# Reading a nanobody interface with an FeS cluster biogenesis protein

The starting design is a 122-residue nanobody set against an FeS cluster biogenesis domain-containing protein from the TACK group of archaea. All structures and binding effects here are computed, not measured.

Target sequence: MSNTQTTKLVTITPKAAEKVKAFMAEETEKPEFLRVYVQGGGCSGLSYGMGFEKASEEDDLVIEENGVKMVIDSYSVDYLKGANIDYIESLMGAGFKINNPNVTKSCSCGSSFSTS

Starting nanobody: QVQLAESGGGLVQAGGSLRLSCAASGRISSFPTMGWFRQAPGKERDFVAGIIIIAGNTYYADSVKGRFTITRDNYKNTLYLQMDSLKPEDTAVYYCKGFEVYDSPFGVRTVWGQGTLVTVSS

Predicted starting complex, target first:
Amino acid sequence: MSNTQTTKLVTITPKAAEKVKAFMAEETEKPEFLRVYVQGGGCSGLSYGMGFEKASEEDDLVIEENGVKMVIDSYSVDYLKGANIDYIESLMGAGFKINNPNVTKSCSCGSSFSTS
Amino acid sequence: QVQLAESGGGLVQAGGSLRLSCAASGRISSFPTMGWFRQAPGKERDFVAGIIIIAGNTYYADSVKGRFTITRDNYKNTLYLQMDSLKPEDTAVYYCKGFEVYDSPFGVRTVWGQGTLVTVSS
Repeated sequence: MSNTQTTKLVTITPKAAEKVKAFMAEETEKPEFLRVYVQGGGCSGLSYGMGFEKASEEDDLVIEENGVKMVIDSYSVDYLKGANIDYIESLMGAGFKINNPNVTKSCSCGSSFSTS
Repeated sequence: QVQLAESGGGLVQAGGSLRLSCAASGRISSFPTMGWFRQAPGKERDFVAGIIIIAGNTYYADSVKGRFTITRDNYKNTLYLQMDSLKPEDTAVYYCKGFEVYDSPFGVRTVWGQGTLVTVSS
């Protein structure tokens, strides 16, 4: 298995990874990377987001899990450490959810993936 | 696609100040974060400063803390870098960078400006 302390790194569940790969395959540009980022918004003043990108940058941290290459701005790692990406399906809807118990308690605003 | 264009570079004496601008062709609020990077001749491109556009949180490389200040103006769609107490070691081409969240719930792309040269003479 990996040699990392997984509770400190960005992680993605197998279900979410399958959905990411499926969405990437539908994109015309054929992106290869999942950008995971911090942005303004949410009830705690910050929130997480993700998006597809074609290439990584030299200054990115690259993490691969469950067949998904995640890229993170190396200078925002402290905000992102411990984030977990999941895919939730319920009667209320389906979507990605990003949780992080380690940085700032964020409330669930009913948004699964989006910024606000 | 939003384009980024830097300006404000030039020649300045050590101890002096410059203010760089990075004008966006569209809304910078579509960028979760933006930042400044620099590349001296023969060196790798180094991080200088970054900002979370909506929230305003900033972060800096150790080499520039206390001397440089990153700000943005969401109405003018412009990112700034105020550089004070300049040293010859700050001589480099300075680049503005951001990743744009565009038209798809999942579309992100990295955008770089063309660079502006800052020369600090002793």

Numbering runs sequentially along each chain, without an antibody scheme. Target residues are labelled as such; all others are the binder's.

CDR3 lies along a target strand, where F106 and V108 make backbone hydrogen bonds to target F52. F99 rests on target R35 and Y37, and K97 forms a salt bridge with target D59. P32 in CDR1 meets target Y37 and Q39, CDR2 reaches target Q39, G40, L46 and Y79, and F47 and Y59 lean on target Y75.

## CDR3 and the target's strands

With S104V, the predicted interaction with the target is preserved. Neither serine nor valine holds a steady contact from this CDR3 position, although neighbouring P105 now meets target F113. The starting design remains the best so far.

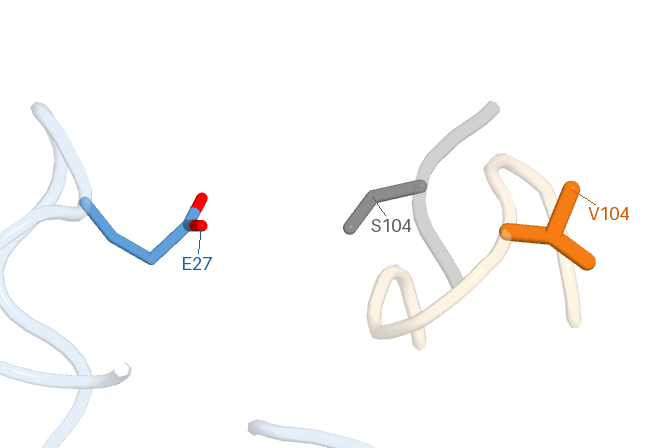
S104V near target E27, with the old side chain gray, the new one orange and target residues blue. The close-ups each come from a single predicted structure, whose polar contacts are dashed; the description keeps to bonds found in a majority of the models.

F99L modifies the binder next, and its predicted affinity rises sharply. Leucine sits against target R35 and Y37 just as phenylalanine does, and I52 gains a contact with target V38. The partners at position 99 are unchanged, so a smaller side chain may simply let the surfaces settle together better. F99L is carried forward.

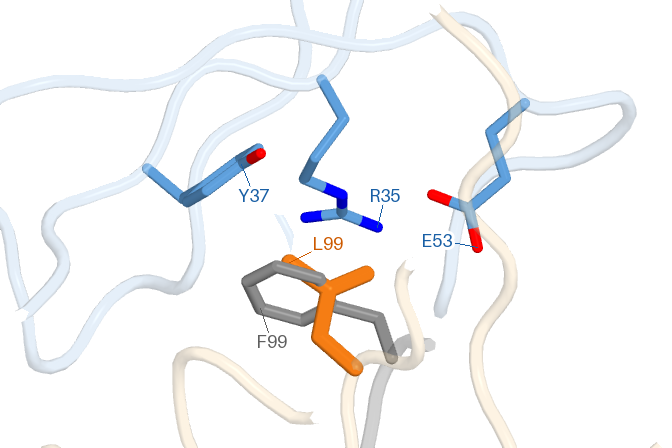
F99L with target R35, Y37 and E53.

The binder with V108W should bind far less avidly than the best design so far. Valine fits against target R35, G51 and E53 while its backbone pairs with target F52. With tryptophan, no reliable bound arrangement emerges. Paired backbones leave little room, and the indole is probably too large. Valine stays.

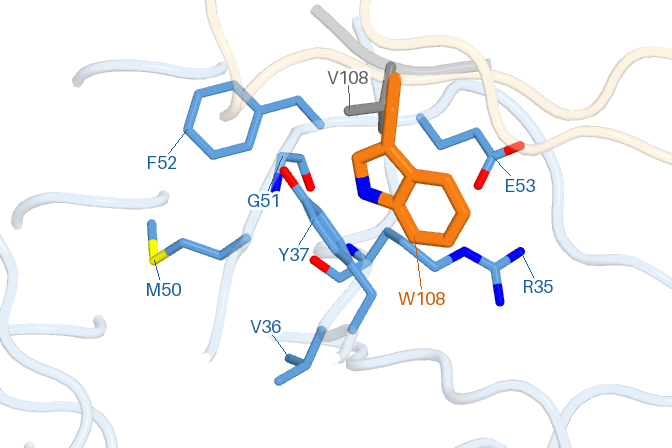
V108W laid onto the earlier design's pose, with target R35, Y37, G51, F52 and their neighbours.

## CDR2 and the rim of the site

In the I54D candidate, the modelled interaction is strengthened. Isoleucine lies against target G40, in a glycine-rich stretch, whereas aspartate only grazes it. The contacts do not explain the gain, though a partly exposed position may favor a polar group. D54 joins the best design so far.

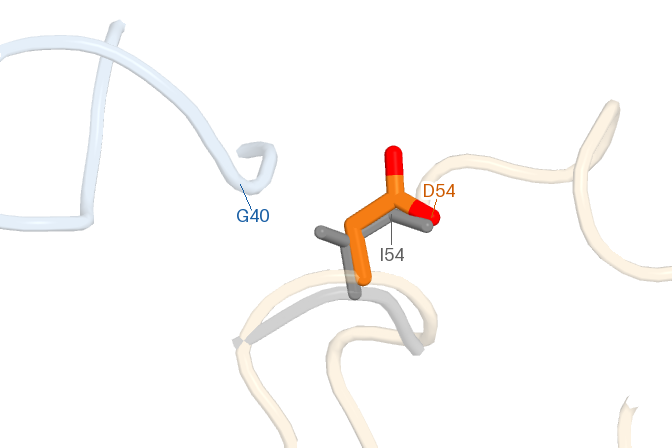
I54D beside target G40.

With D54E+P105L+G107M, predicted affinity rises. The longer glutamate restores contact with target G40, while position 105 gives up a faint touch on target F113. Glycine 107 only brushes target F52, but methionine spreads across target E27, E29, P31 and F52.

Y102 also gains a hydrogen bond and packing with target E29, and Y59 reaches target S76, while F106 loses target F23 and F96. Methionine's new surface is a plausible contributor, but this candidate cannot separate the three replacements. All are kept.

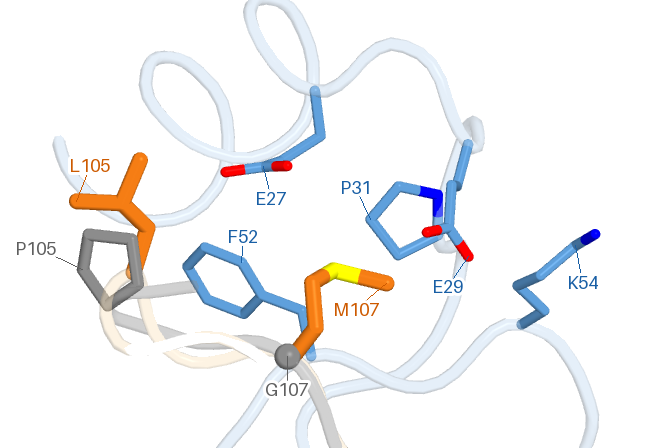
G107M and P105L with target E27, E29, P31, F52 and K54.

## CDR3 and the target's charged residues

The binder with L99H+V101P+V108I is expected to bind more avidly than the best design so far. Histidine keeps leucine's contact with target R35 and trades target Y37 for a hydrogen bond to target D73. Isoleucine 108 picks up target Y37 in place of target R35 and E53, keeping target G51 and the backbone pairing. Position 101 loses its light touch on target Y37.

F37 and K97 also regain contact with target D59. A polar ring seems well suited to sit beside an aspartate, but the credit belongs to the set, which is carried forward.

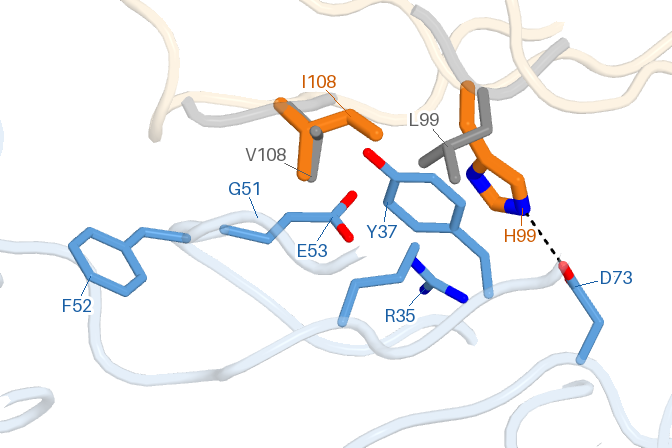
V108I and L99H with target R35, Y37, G51, F52, E53 and D73.

In the Y59F+Y102N+I108L candidate, the computed interaction is weakened. Without its hydroxyl, residue 59 still meets target Y75 and Y79 but loses target S76. The shorter asparagine at 102 no longer holds target E29. Leucine 108 keeps the backbone pairing and adds target R35 and E53, so touching more residues at one position does not guarantee a better design. The set is dropped.

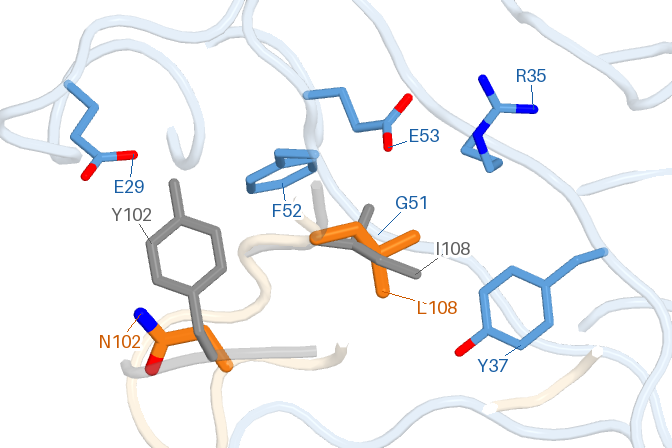
I108L and Y102N with target E29, R35, Y37, G51, F52 and E53.

K97H makes predicted affinity fall steeply. Lysine forms salt bridges with both target D59 and D73, whereas histidine, shorter and mostly neutral, only skims target D73 and Y75. A new salt bridge from R45 to target E57 does not compensate. This acidic pair appears to need a positive charge with reach, and K97 stays.

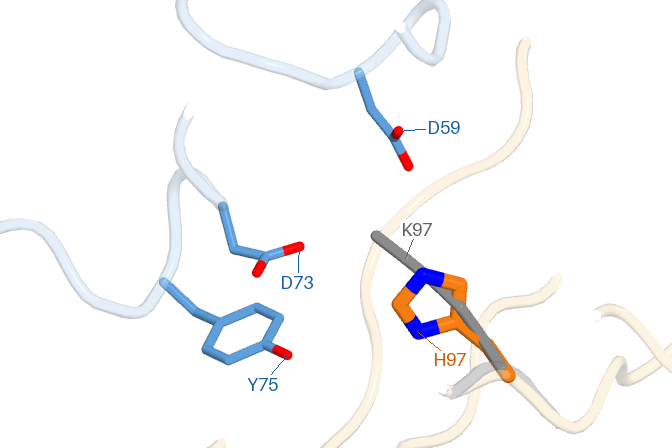
K97H with target D59, D73 and Y75.

The binder with Y102R should bind less avidly than the best design so far. Tyrosine both hydrogen bonds to target E29 and lies against it; arginine substitutes a salt bridge. Framework E44 also comes close to the like-charged target E58. An exposed ion pair competes with water and may be worth less than the ring's packing. Tyrosine is retained.

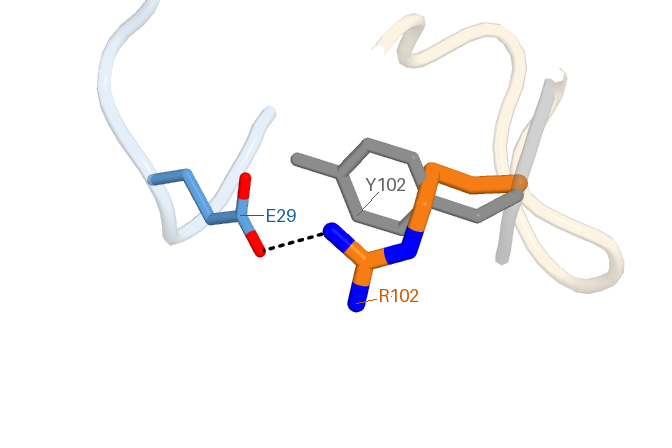
Y102R beside target E29.

## CDR1 and the flanking loop contacts

In the T33H+F106L+M107F candidate, the predicted interaction is greatly weakened. Histidine keeps threonine's hydrogen bond to target Y75 and adds one to target D73, packing against both. Residues 106 and 107 keep their partners, including the backbone pairing with target F52.

Elsewhere, I108 gains target R35 and E53, while Y59 loses target S76 and Y102 stops packing on target E29. These shifts do not clearly account for so large a drop, and no single replacement can be blamed. None is kept.

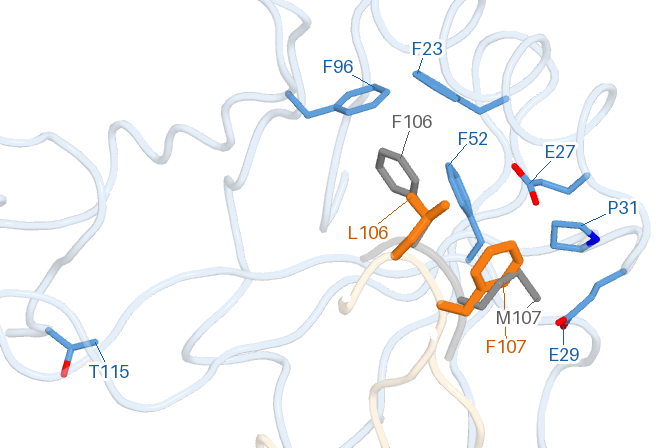
M107F and F106L with target F23, E27, E29, P31, F52, F96 and T115.

With T33S, modelled affinity holds steady. Serine makes the same hydrogen bond to target Y75 as threonine, and F106 picks up target F23. Threonine's methyl group therefore seems dispensable. With no clear gain, T33 stays.

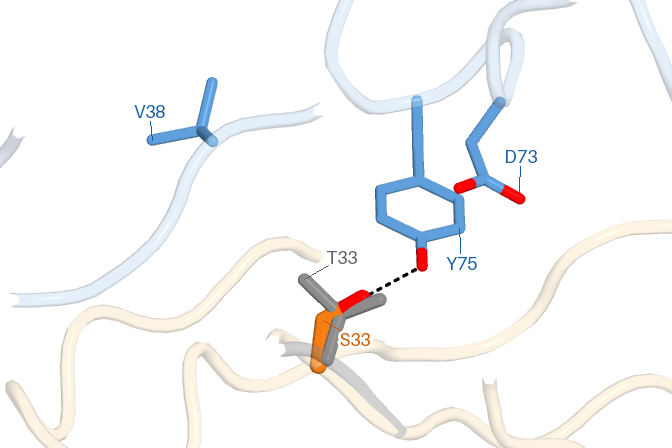
T33S with target V38, D73 and Y75.

The binder with P32E+I52H+Y102R is expected to bind far less avidly than the best design so far. No dependable pose is found, so there are no new contacts to read. Before the change, P32 rests on target Y37, I52 on target V38, Q39 and L46, and Y102 on target E29. Y102R alone is less damaging, which suggests that polar groups at 32, 52 or both disturb largely nonpolar packing. The candidate is set aside.

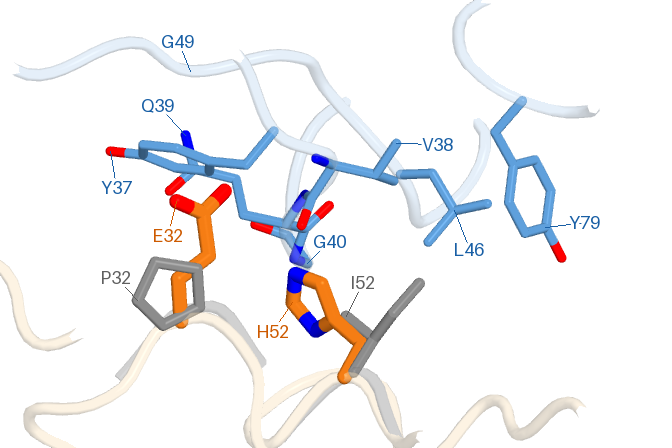
I52H and P32E laid onto the earlier design's pose, with target Y37, V38, Q39, L46 and nearby residues.

In the M107V candidate, the computed interaction is much weaker. Methionine spans target E27, E29, P31 and F52, but valine reaches only target E27, and E44 again nears target E58. This single replacement supports the idea that position 107 needs length to cover its patch. Methionine remains.

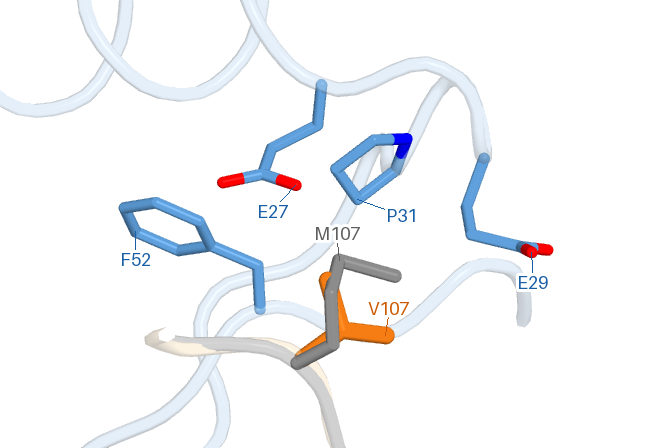
M107V with target E27, E29, P31 and F52.

P32R sends predicted affinity sharply down. Proline sits against target Y37, whereas arginine makes only glancing contact with target Y37 and Q39. I52 loses target L46 and Y59 loses target S76, although F106 gains target F23. The compact ring probably both fits the tyrosine and shapes CDR1, so a long charged chain may unsettle the neighbouring loop too. Proline is kept.

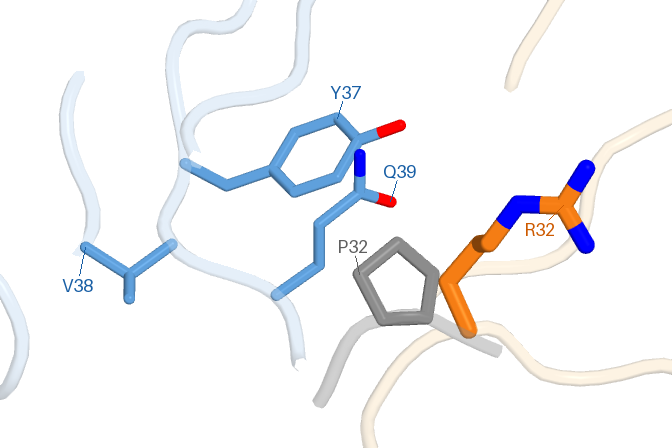
P32R with target Y37, V38 and Q39.

The binder with T33I should bind much less avidly than the best design so far. Isoleucine touches target Y75 but cannot supply threonine's side-chain hydrogen bond. F37 loses target D59 and Y59 loses target S76, while P32 gains target Q39 and F106 gains target F23. Since serine is tolerated, a small hydroxyl-bearing residue looks like the best fit. T33 stays.

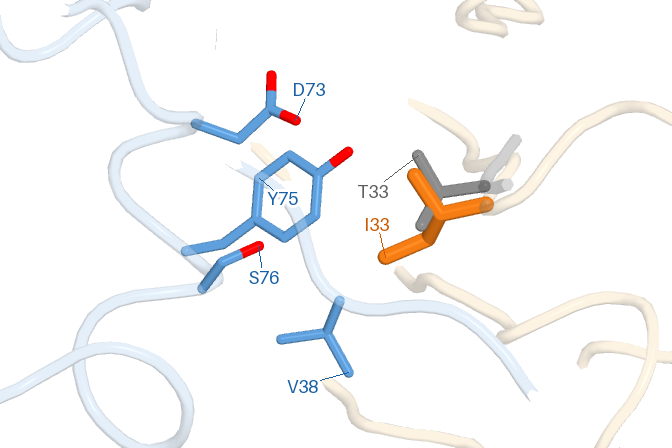
T33I with target V38, D73, Y75 and S76.

In the Y102G candidate, the modelled interaction is weakened. Removing the side chain removes both the hydrogen bond and the packing with target E29, and new contacts from F106 to target F23 and I108 to target E53 do not make up for it. As with arginine, the result suggests that tyrosine's ring and hydroxyl together are useful, and it stays.

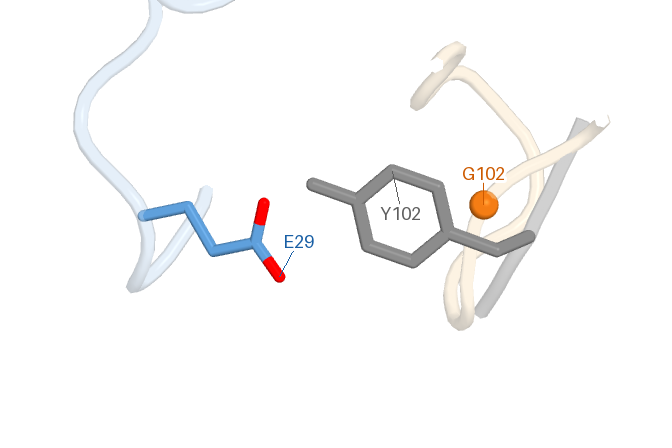
Y102G beside target E29.

With A55H+L105S+T110N, predicted affinity falls steeply, and no trustworthy pose remains. In the best design so far, A55 lies just within reach of target G40, G45 and L46, L105 has no steady partner, and T110 hydrogen bonds to target E53 and rests on target E57. Crowding at 55 or disrupted bonding at 110 could be responsible, but the effects cannot be separated. The set is dropped.

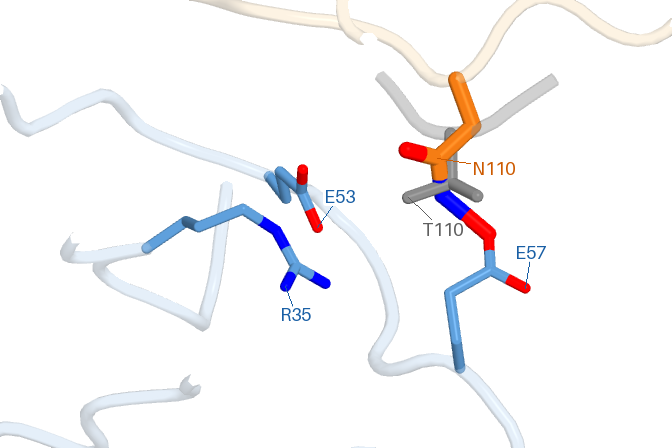
T110N with target R35, E53 and E57.

## The assembled interface

The best design overall carries I54E+F99H+V101P+P105L+G107M+V108I. It is predicted to bind far better than the starting nanobody, and its interface is modelled with confidence.

Final nanobody: QVQLAESGGGLVQAGGSLRLSCAASGRISSFPTMGWFRQAPGKERDFVAGIIIEAGNTYYADSVKGRFTITRDNYKNTLYLQMDSLKPEDTAVYYCKGHEPYDSLFMIRTVWGQGTLVTVSS

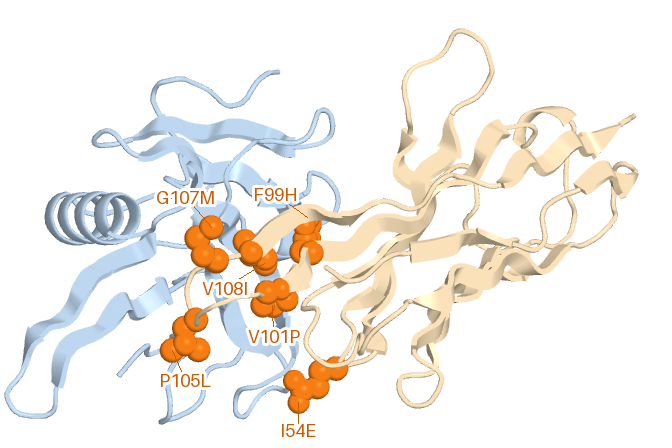
The final complex, with the target pale blue, the binder pale orange and side chains that differ from the start as orange spheres.

The predictions favor a CDR3 that pairs its backbone with target F52 through positions 106 and 108, with a modest aliphatic side chain such as isoleucine at 108. They favor a long, flexible methionine at 107 across target E27, E29, P31 and F52, and tyrosine at 102 against target E29. Lysine at 97 serves target D59 and D73, and position 99 does better with something smaller than phenylalanine, histidine offering a hydrogen bond to target D73. T110 and W112 hold target E53 and E57 in both the starting and final models.

Beyond CDR3, the models favor proline at 32 on target Y37, threonine or serine at 33 for target Y75, and an acidic residue at 54. I52 and Y59 supply further packing, though neither is varied alone.

The predictions argue against tryptophan at 108, short side chains at 102 or 107, isoleucine at 33 and loss of the charge at 97. Although much of this site is acidic, arginine at 32 or 102 lowers predicted affinity, so positive charge is best placed where it also fits the local shape.